# Fitting a minibinder to a Streptomyces restriction-modification protein

A helical tryptophan stands out in the binding site of this target, a type I restriction-modification system subunit M N-terminal domain-containing protein from Streptomyces. The binder has 66 residues, with two helices joined by an aspartate-rich loop. All structures and binding outcomes here are computed predictions, not measurements.

Target sequence: MAVTQQEIENRLWDAADELRVAMPEAQYSSVVFPLMFWKYLSDTWEHTHQTFLKENEDLDLSAEEADEVEYSNYQTFKIPFIFPGTVAESRASWSSILATVAQHGLGQRVRASLQAIESANPDKFSRIFGSMTWTSEAVLPGEVLASVMRTMNRVPQRLAALSARVIRGYSVPSSRCPQR

Starting binder: EKKSFKEIISNFLPLFPIFFRILFRFSRRGRDDDDDDDDDDDDDDHERAEELATRFLRKFNEIINQ

Here is the predicted structure of the unmutated complex.
Amino acid sequence: MAVTQQEIENRLWDAADELRVAMPEAQYSSVVFPLMFWKYLSDTWEHTHQTFLKENEDLDLSAEEADEVEYSNYQTFKIPFIFPGTVAESRASWSSILATVAQHGLGQRVRASLQAIESANPDKFSRIFGSMTWTSEAVLPGEVLASVMRTMNRVPQRLAALSARVIRGYSVPSSRCPQR
Amino acid sequence: EKKSFKEIISNFLPLFPIFFRILFRFSRRGRDDDDDDDDDDDDDDHERAEELATRFLRKFNEIINQ
């Protein structure tokens, strides 16, 4: 069940290869890196969200009250809703957007999601995803972006939990050294 | 219990070498092909991967060292 760093790397190489039909190799990392970080944030948020649901399943809370409890006591960053235009609002999360991958406008929804995360967390994520020019259909066709996201999605959802255990075993080298 | 934001960002750090391996492999190959300027000039509208990586590292370093 464990996911190795090599297995993650292999999936990212596979995803990067999908970009060859749309852009020069020098640009692959400008797409893969924001998507990788977005997936990581989303998986981390979702893992905590499941903990919230499990620990609060017996509470009779309105949706608004539940959301407030979650963001006040469980989450340390926000993944807000966006409005997809054709259906009810969607979370700006990897899994929520991937569920719409077959619909037109995928690049627009990805851009809206990344921008929403930056706007909701300005002190933490301002400009973290870069320019996002690759979300334009003219630069990266939606079906290529969909293929990239599907390939990256083959990395298990437990990535956040596995990565946390690996990092703790690594002894977080920077926190050992730097500050007073 | 509840993970701090610093811990969440620190947990991403070990995945960063994967990004560098992808970046450096394509940069190294592109360097070998740089004698042909036409291909390199076509991506001026995109943020270069090295700039993106630098921004990530700066932000992570701020978070980790605070």

The binder's first helix runs past target F77, Y40, F33 and W13, while its second lies against target S30, P34, F37 and I128. Each round mutates the parent, meaning the best design so far.

## Round 1: D45A

Q: Binder D45, in the connecting loop, only grazes target T133. Does D45A improve predicted binding?

A: No; it is neither better nor worse, and the parent stays. A45 meets target A26, but binder H46 stops packing against target Q27. Small gains and losses may cancel.

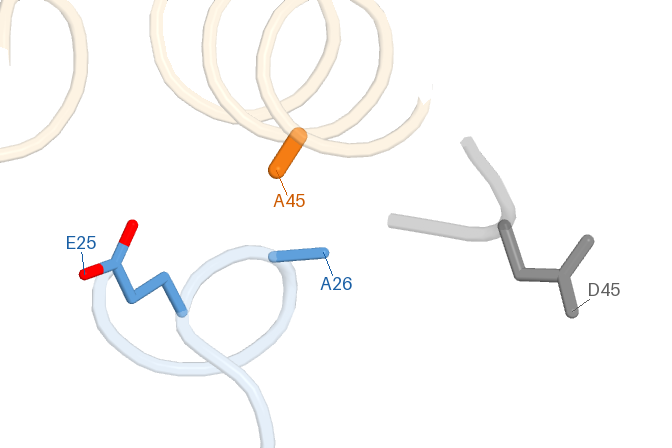
D45A near target E25 and A26, with the parent overlaid on the new pose (old side chain gray, new orange, target residues blue). In every panel, a dashed line is a polar contact in that particular model; a bond that most other predictions lack is treated as absent in the text.

## Round 2: I64M

Q: Binder I64, late in the second helix, has no stable target contact. Is predicted binding diminished by I64M?

A: No, it is undiminished, though no better. M64 finds no steady partner either, which probably explains the indifference. The parent keeps I64.

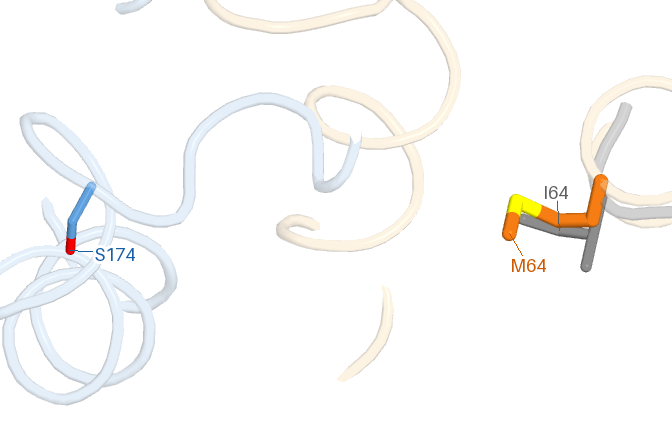
I64M, shown with target S174.

## Round 3: F26E and D43M

Q: Binder F26, in the first helix, rests against target W13, E25 and Y28, while loop residue D43 has no lasting contact. Tighter or looser binding after F26E and D43M?

A: Looser, by prediction, and both are dropped. The variant cannot be placed reliably. A carboxylate beside target E25 could be repelled, but the two mutations' effects cannot be separated.

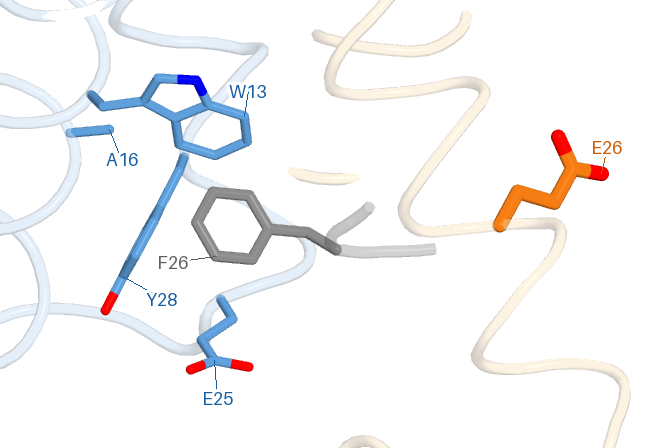
F26E overlaid on the parent's pose, with target W13, A16, E25 and Y28.

## Round 4: F12Y and F56E

Q: Binder F12, in the first helix, nestles among target F33, M36, F37 and Y40. Binder F56, in the second, touches target F33, F37 and I128. Following F12Y and F56E, how does the binder compare with the parent?

A: It is predicted to bind worse, so the parent stands. Its pose is uncertain. Both mutations bring polar groups to a greasy surface, and either could be responsible.

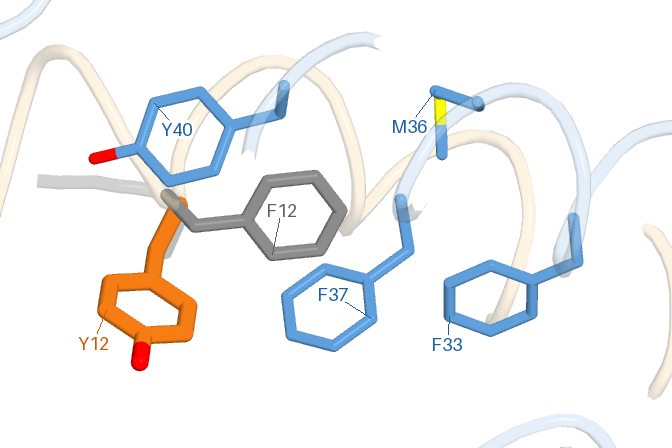
F12Y from the double mutant, overlaid on the parent's pose beside target F33, M36, F37 and Y40.

## Round 5: F12Y

Q: Binder F12 occupies that same hydrophobic cluster. Which direction does predicted affinity move with F12Y alone?

A: Downward, and F12 stays. No trustworthy pose emerges, but tyrosine adds only a hydroxyl, which may be crowded or buried without a hydrogen-bond partner. The effect of F56E remains unknown.

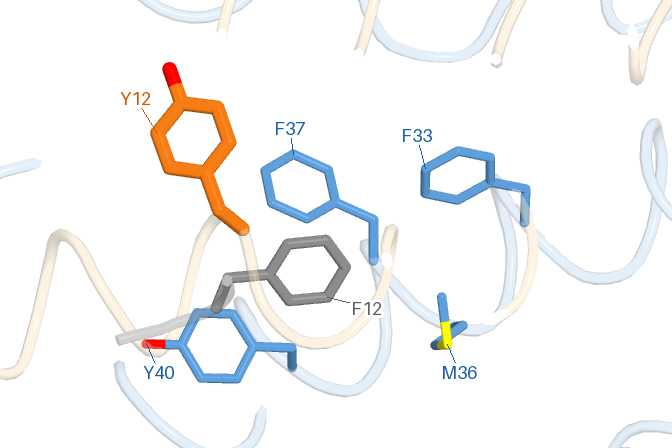
F12Y overlaid on the parent's pose, with target F33, M36, F37 and Y40.

## Round 6: L15I

Q: Binder L15, in the first helix, leans on target L159. Does L15I represent an improvement in binding?

A: Yes, a predicted improvement, and this variant becomes the parent. I15 still touches target L159, while binder K2 loses its contacts with target Q75 and T76. Isoleucine's different branching may fit better, but the contacts do not explain the gain.

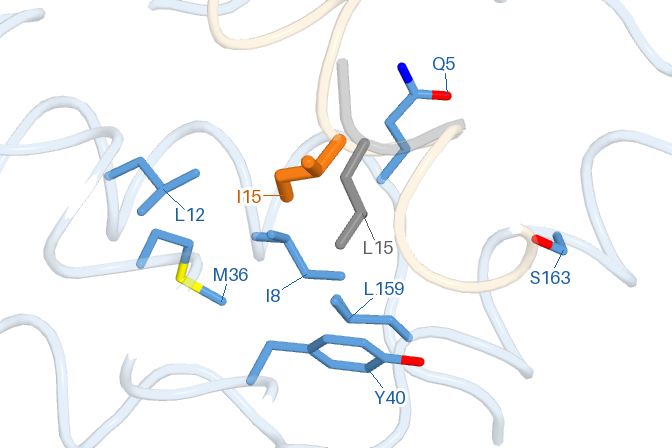
L15I among target I8, L12, M36, Y40 and L159.

## Round 7: I22A and F26V

Q: In the first helix, binder I22 touches target L12 and W13, and binder F26 touches target W13, E25 and Y28. Is predicted binding diminished by I22A with F26V?

A: Yes, diminished, and neither is kept. The binder shifts, with A22 reaching only target L12 and V26 retaining the old ring's partners. Two smaller side chains probably cover target W13 less fully.

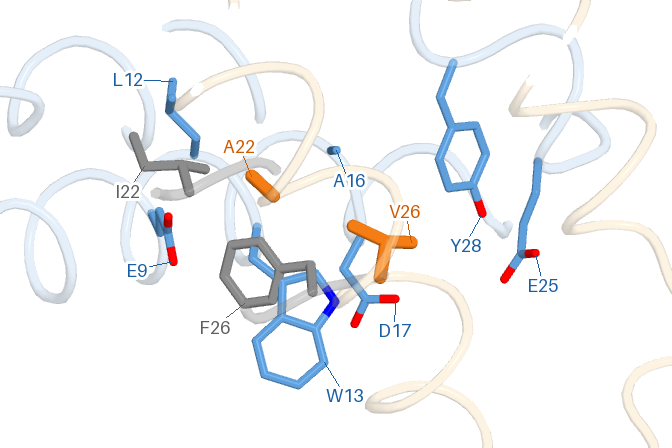
I22A and F26V near target L12, W13, E25 and Y28, with the parent overlaid on the new pose.

## Round 8: F12M

Q: In this parent, binder F12 contacts target F33, M36, F37, Y40 and L159. Tighter or looser binding after F12M?

A: Far looser in the prediction, so F12 remains. The new contacts are uncertain. Since both flexible methionine and hydroxyl-bearing tyrosine fall short, the pocket seems to prefer a flat, wholly nonpolar ring.

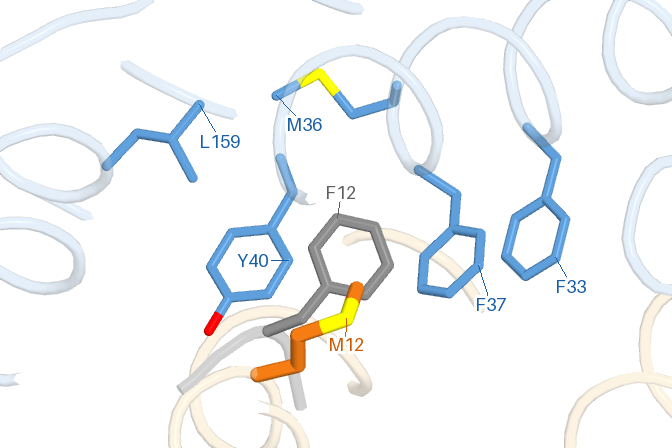
F12M with target F33, M36, F37, Y40 and L159.

## Round 9: F16W

Q: Binder F16, midway along the first helix, lies against target F33. Following F16W, how does binding compare with the parent's?

A: It is predicted to be worse, and the mutation is discarded. There is no dependable pose to inspect, but tryptophan's double ring may be too bulky for the space beside target F33.

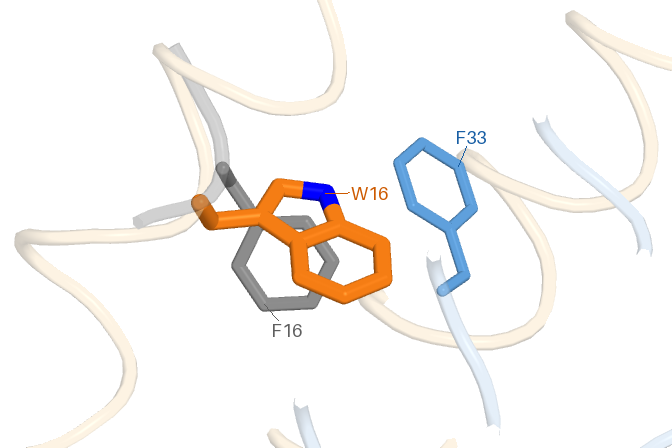
F16W beside target F33.

## Round 10: I18E

Q: Binder I18, in the first helix, sits against target Q5 and E9. Which direction does predicted affinity move with I18E?

A: Steeply downward, so I18 stays. The model settles on no clear placement. Glutamate plausibly sacrifices nonpolar packing while bringing a negative charge close to target E9.

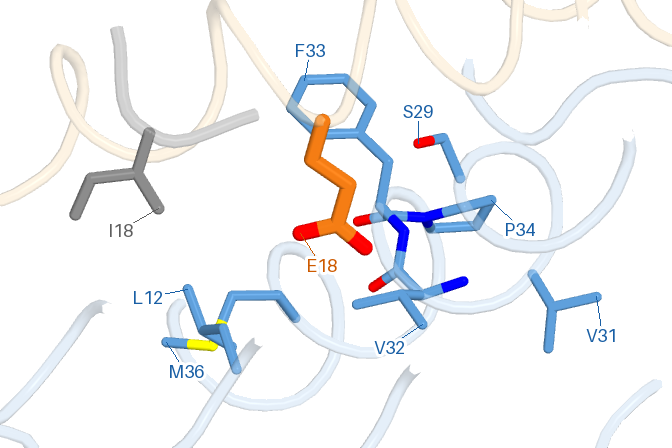
I18E overlaid on the parent's pose, with target L12, S29, F33 and M36.

## Round 11: F26V

Q: Binder F26 still rests on target W13, E25 and Y28. Does F26V alone improve predicted binding?

A: No; it is about the same, and the parent is unchanged. V26 holds no steady contact here, so the ring appears dispensable. That points to I22A, alone or in combination, as the source of the loss in round 7.

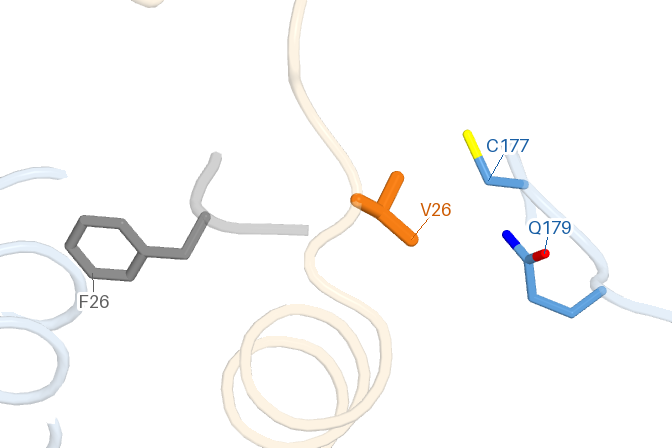
F26V with target C177 and Q179, the parent overlaid on the new pose.

## Round 12: K2V and F26Y

Q: Binder K2, in the N-terminal loop, touches target N73 and Y74, and binder F26 meets target W13, E25 and Y28. Is predicted binding diminished by K2V with F26Y?

A: No; it is enhanced, and both mutations carry forward. V2 settles against target T48 and Y74, while Y26 keeps the old ring's partners. Binder E1 gains a backbone hydrogen bond to target H47, and binder F5 and I8 reach target T76. A better-seated N-terminus is a plausible reason, but neither mutation is tested alone.

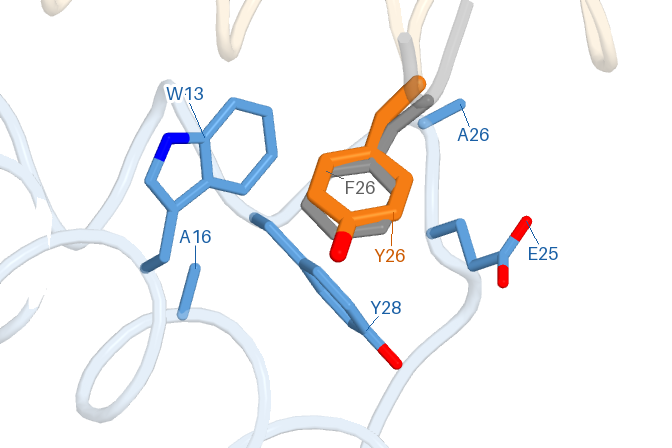
F26Y with target W13, A16, E25, A26 and Y28.

## Round 13: F56M

Q: Binder F56, in the second helix, presses on target F33, F37 and I128. Tighter or looser binding after F56M?

A: Tighter, as modelled, and this is the new parent. M56 keeps target F37 and I128 but gives up F33. Elsewhere, binder I15 gains target I8, while binder I18 loses target L12. A flexible side chain that is still hydrophobic may let the helices settle more comfortably.

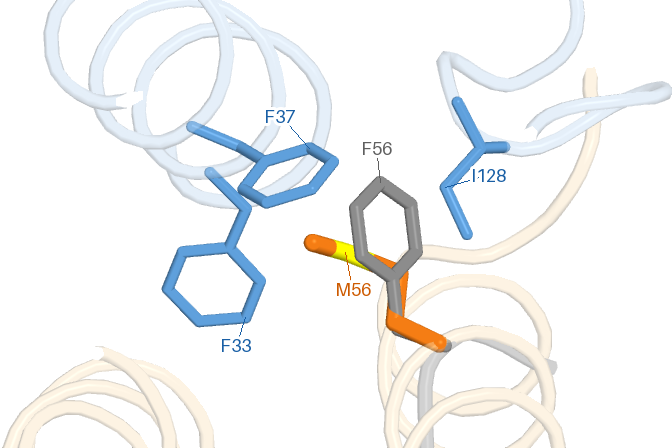
F56M with target F33, F37 and I128.

## Round 14: G30R

Q: Binder G30, in the connecting loop, makes no persistent target contact. Following G30R, how does the binder compare with the parent?

A: It is predicted to bind comparably, and G30 stays. R30 also lacks a stable partner on the target, so its charge probably adds little to the interface.

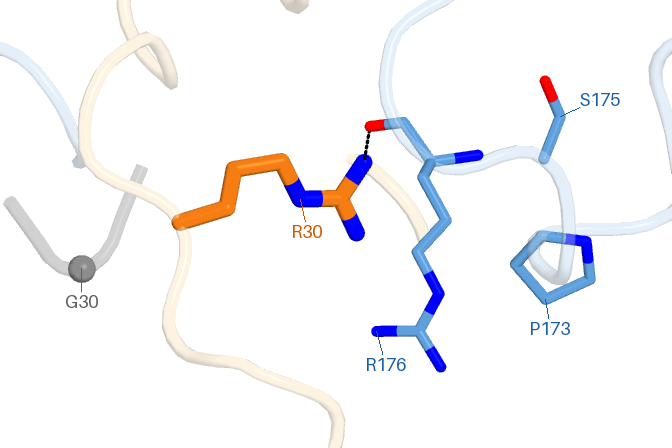
G30R with target P173, S175 and R176, the parent overlaid on the new pose.

## Round 15: N11E

Q: Binder N11, in the first helix, just brushes target Y40 and L159. Which direction does predicted affinity move with N11E?

A: Essentially nowhere, and the mutation is not kept. E11 touches target A160, perhaps at a rim where the charge can stay in water.

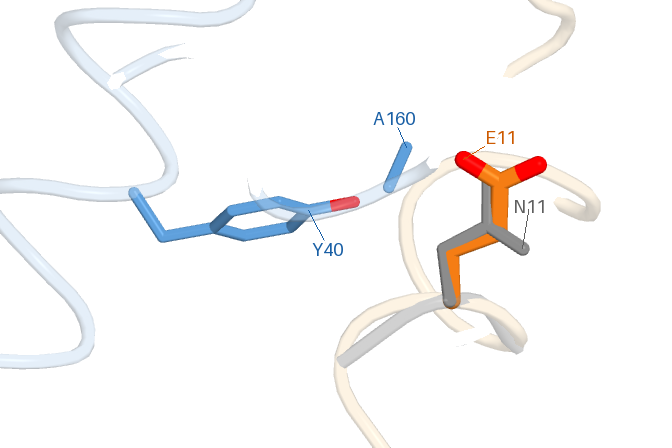
N11E with target Y40 and A160.

## Round 16: I63M

Q: Binder I63, near the end of the second helix, makes only glancing contact with target K124. Does I63M improve predicted binding?

A: No, it is a regression, and I63 stays. M63 rests more fully on target K124, so the contacts do not account for the loss.

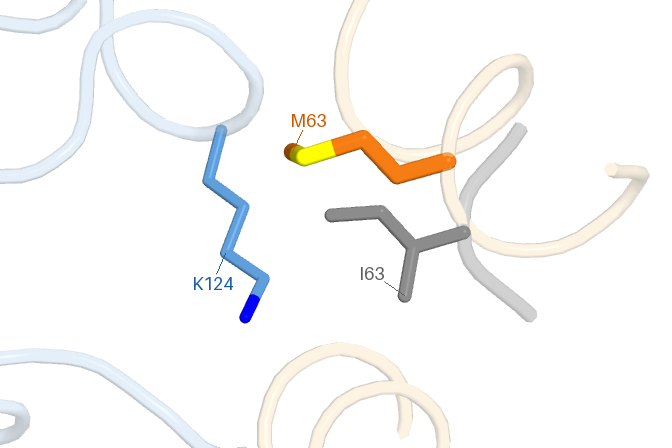
I63M beside target K124.

## The resulting design

The best design comes from round 13 and carries K2V, L15I, F26Y and F56M. It is predicted to bind far better than the starting binder, and its interface is modelled with confidence.

Final binder: EVKSFKEIISNFLPIFPIFFRILFRYSRRGRDDDDDDDDDDDDDDHERAEELATRMLRKFNEIINQ

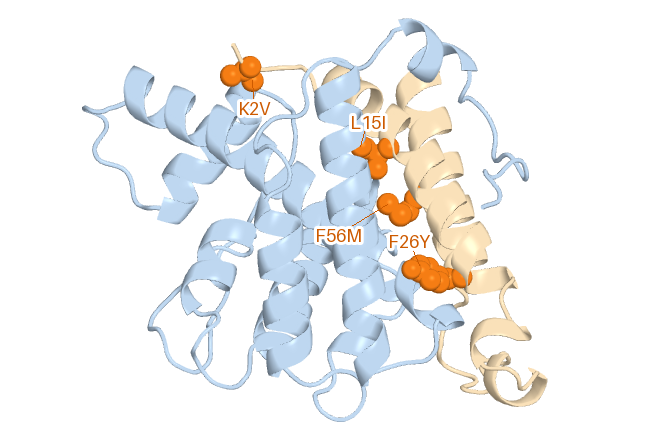
The final complex, with the target pale blue, the binder pale orange and the mutated side chains as orange spheres.

## What this target wants from a binder

The predictions favor a long hydrophobic face on the first helix. Binder position 12 does best with phenylalanine against target M36, F37 and Y40, and position 16 prefers phenylalanine to tryptophan. Isoleucine suits binder positions 15 and 18, and probably 22, where it covers target L12 and W13. Binder F5, I8 and F19 extend this face, and binder R21 forms a salt bridge with target E9, though these four are untested.

On the second helix, the predictions favor methionine over phenylalanine at position 56, against target F37 and I128. Binder V2 and Y26 are favored as a pair, although position 26 also tolerates valine.

The changes to avoid in the binder are, above all, methionine at 12 and glutamate at 18, followed by tyrosine at 12, tryptophan at 16 and methionine at 63. Glutamate at 26 or 56 is suspect, but appears only in double mutants. The mutations tried at 11, 30, 45 and 64, where the binder has little or no target contact, leave predicted binding about the same.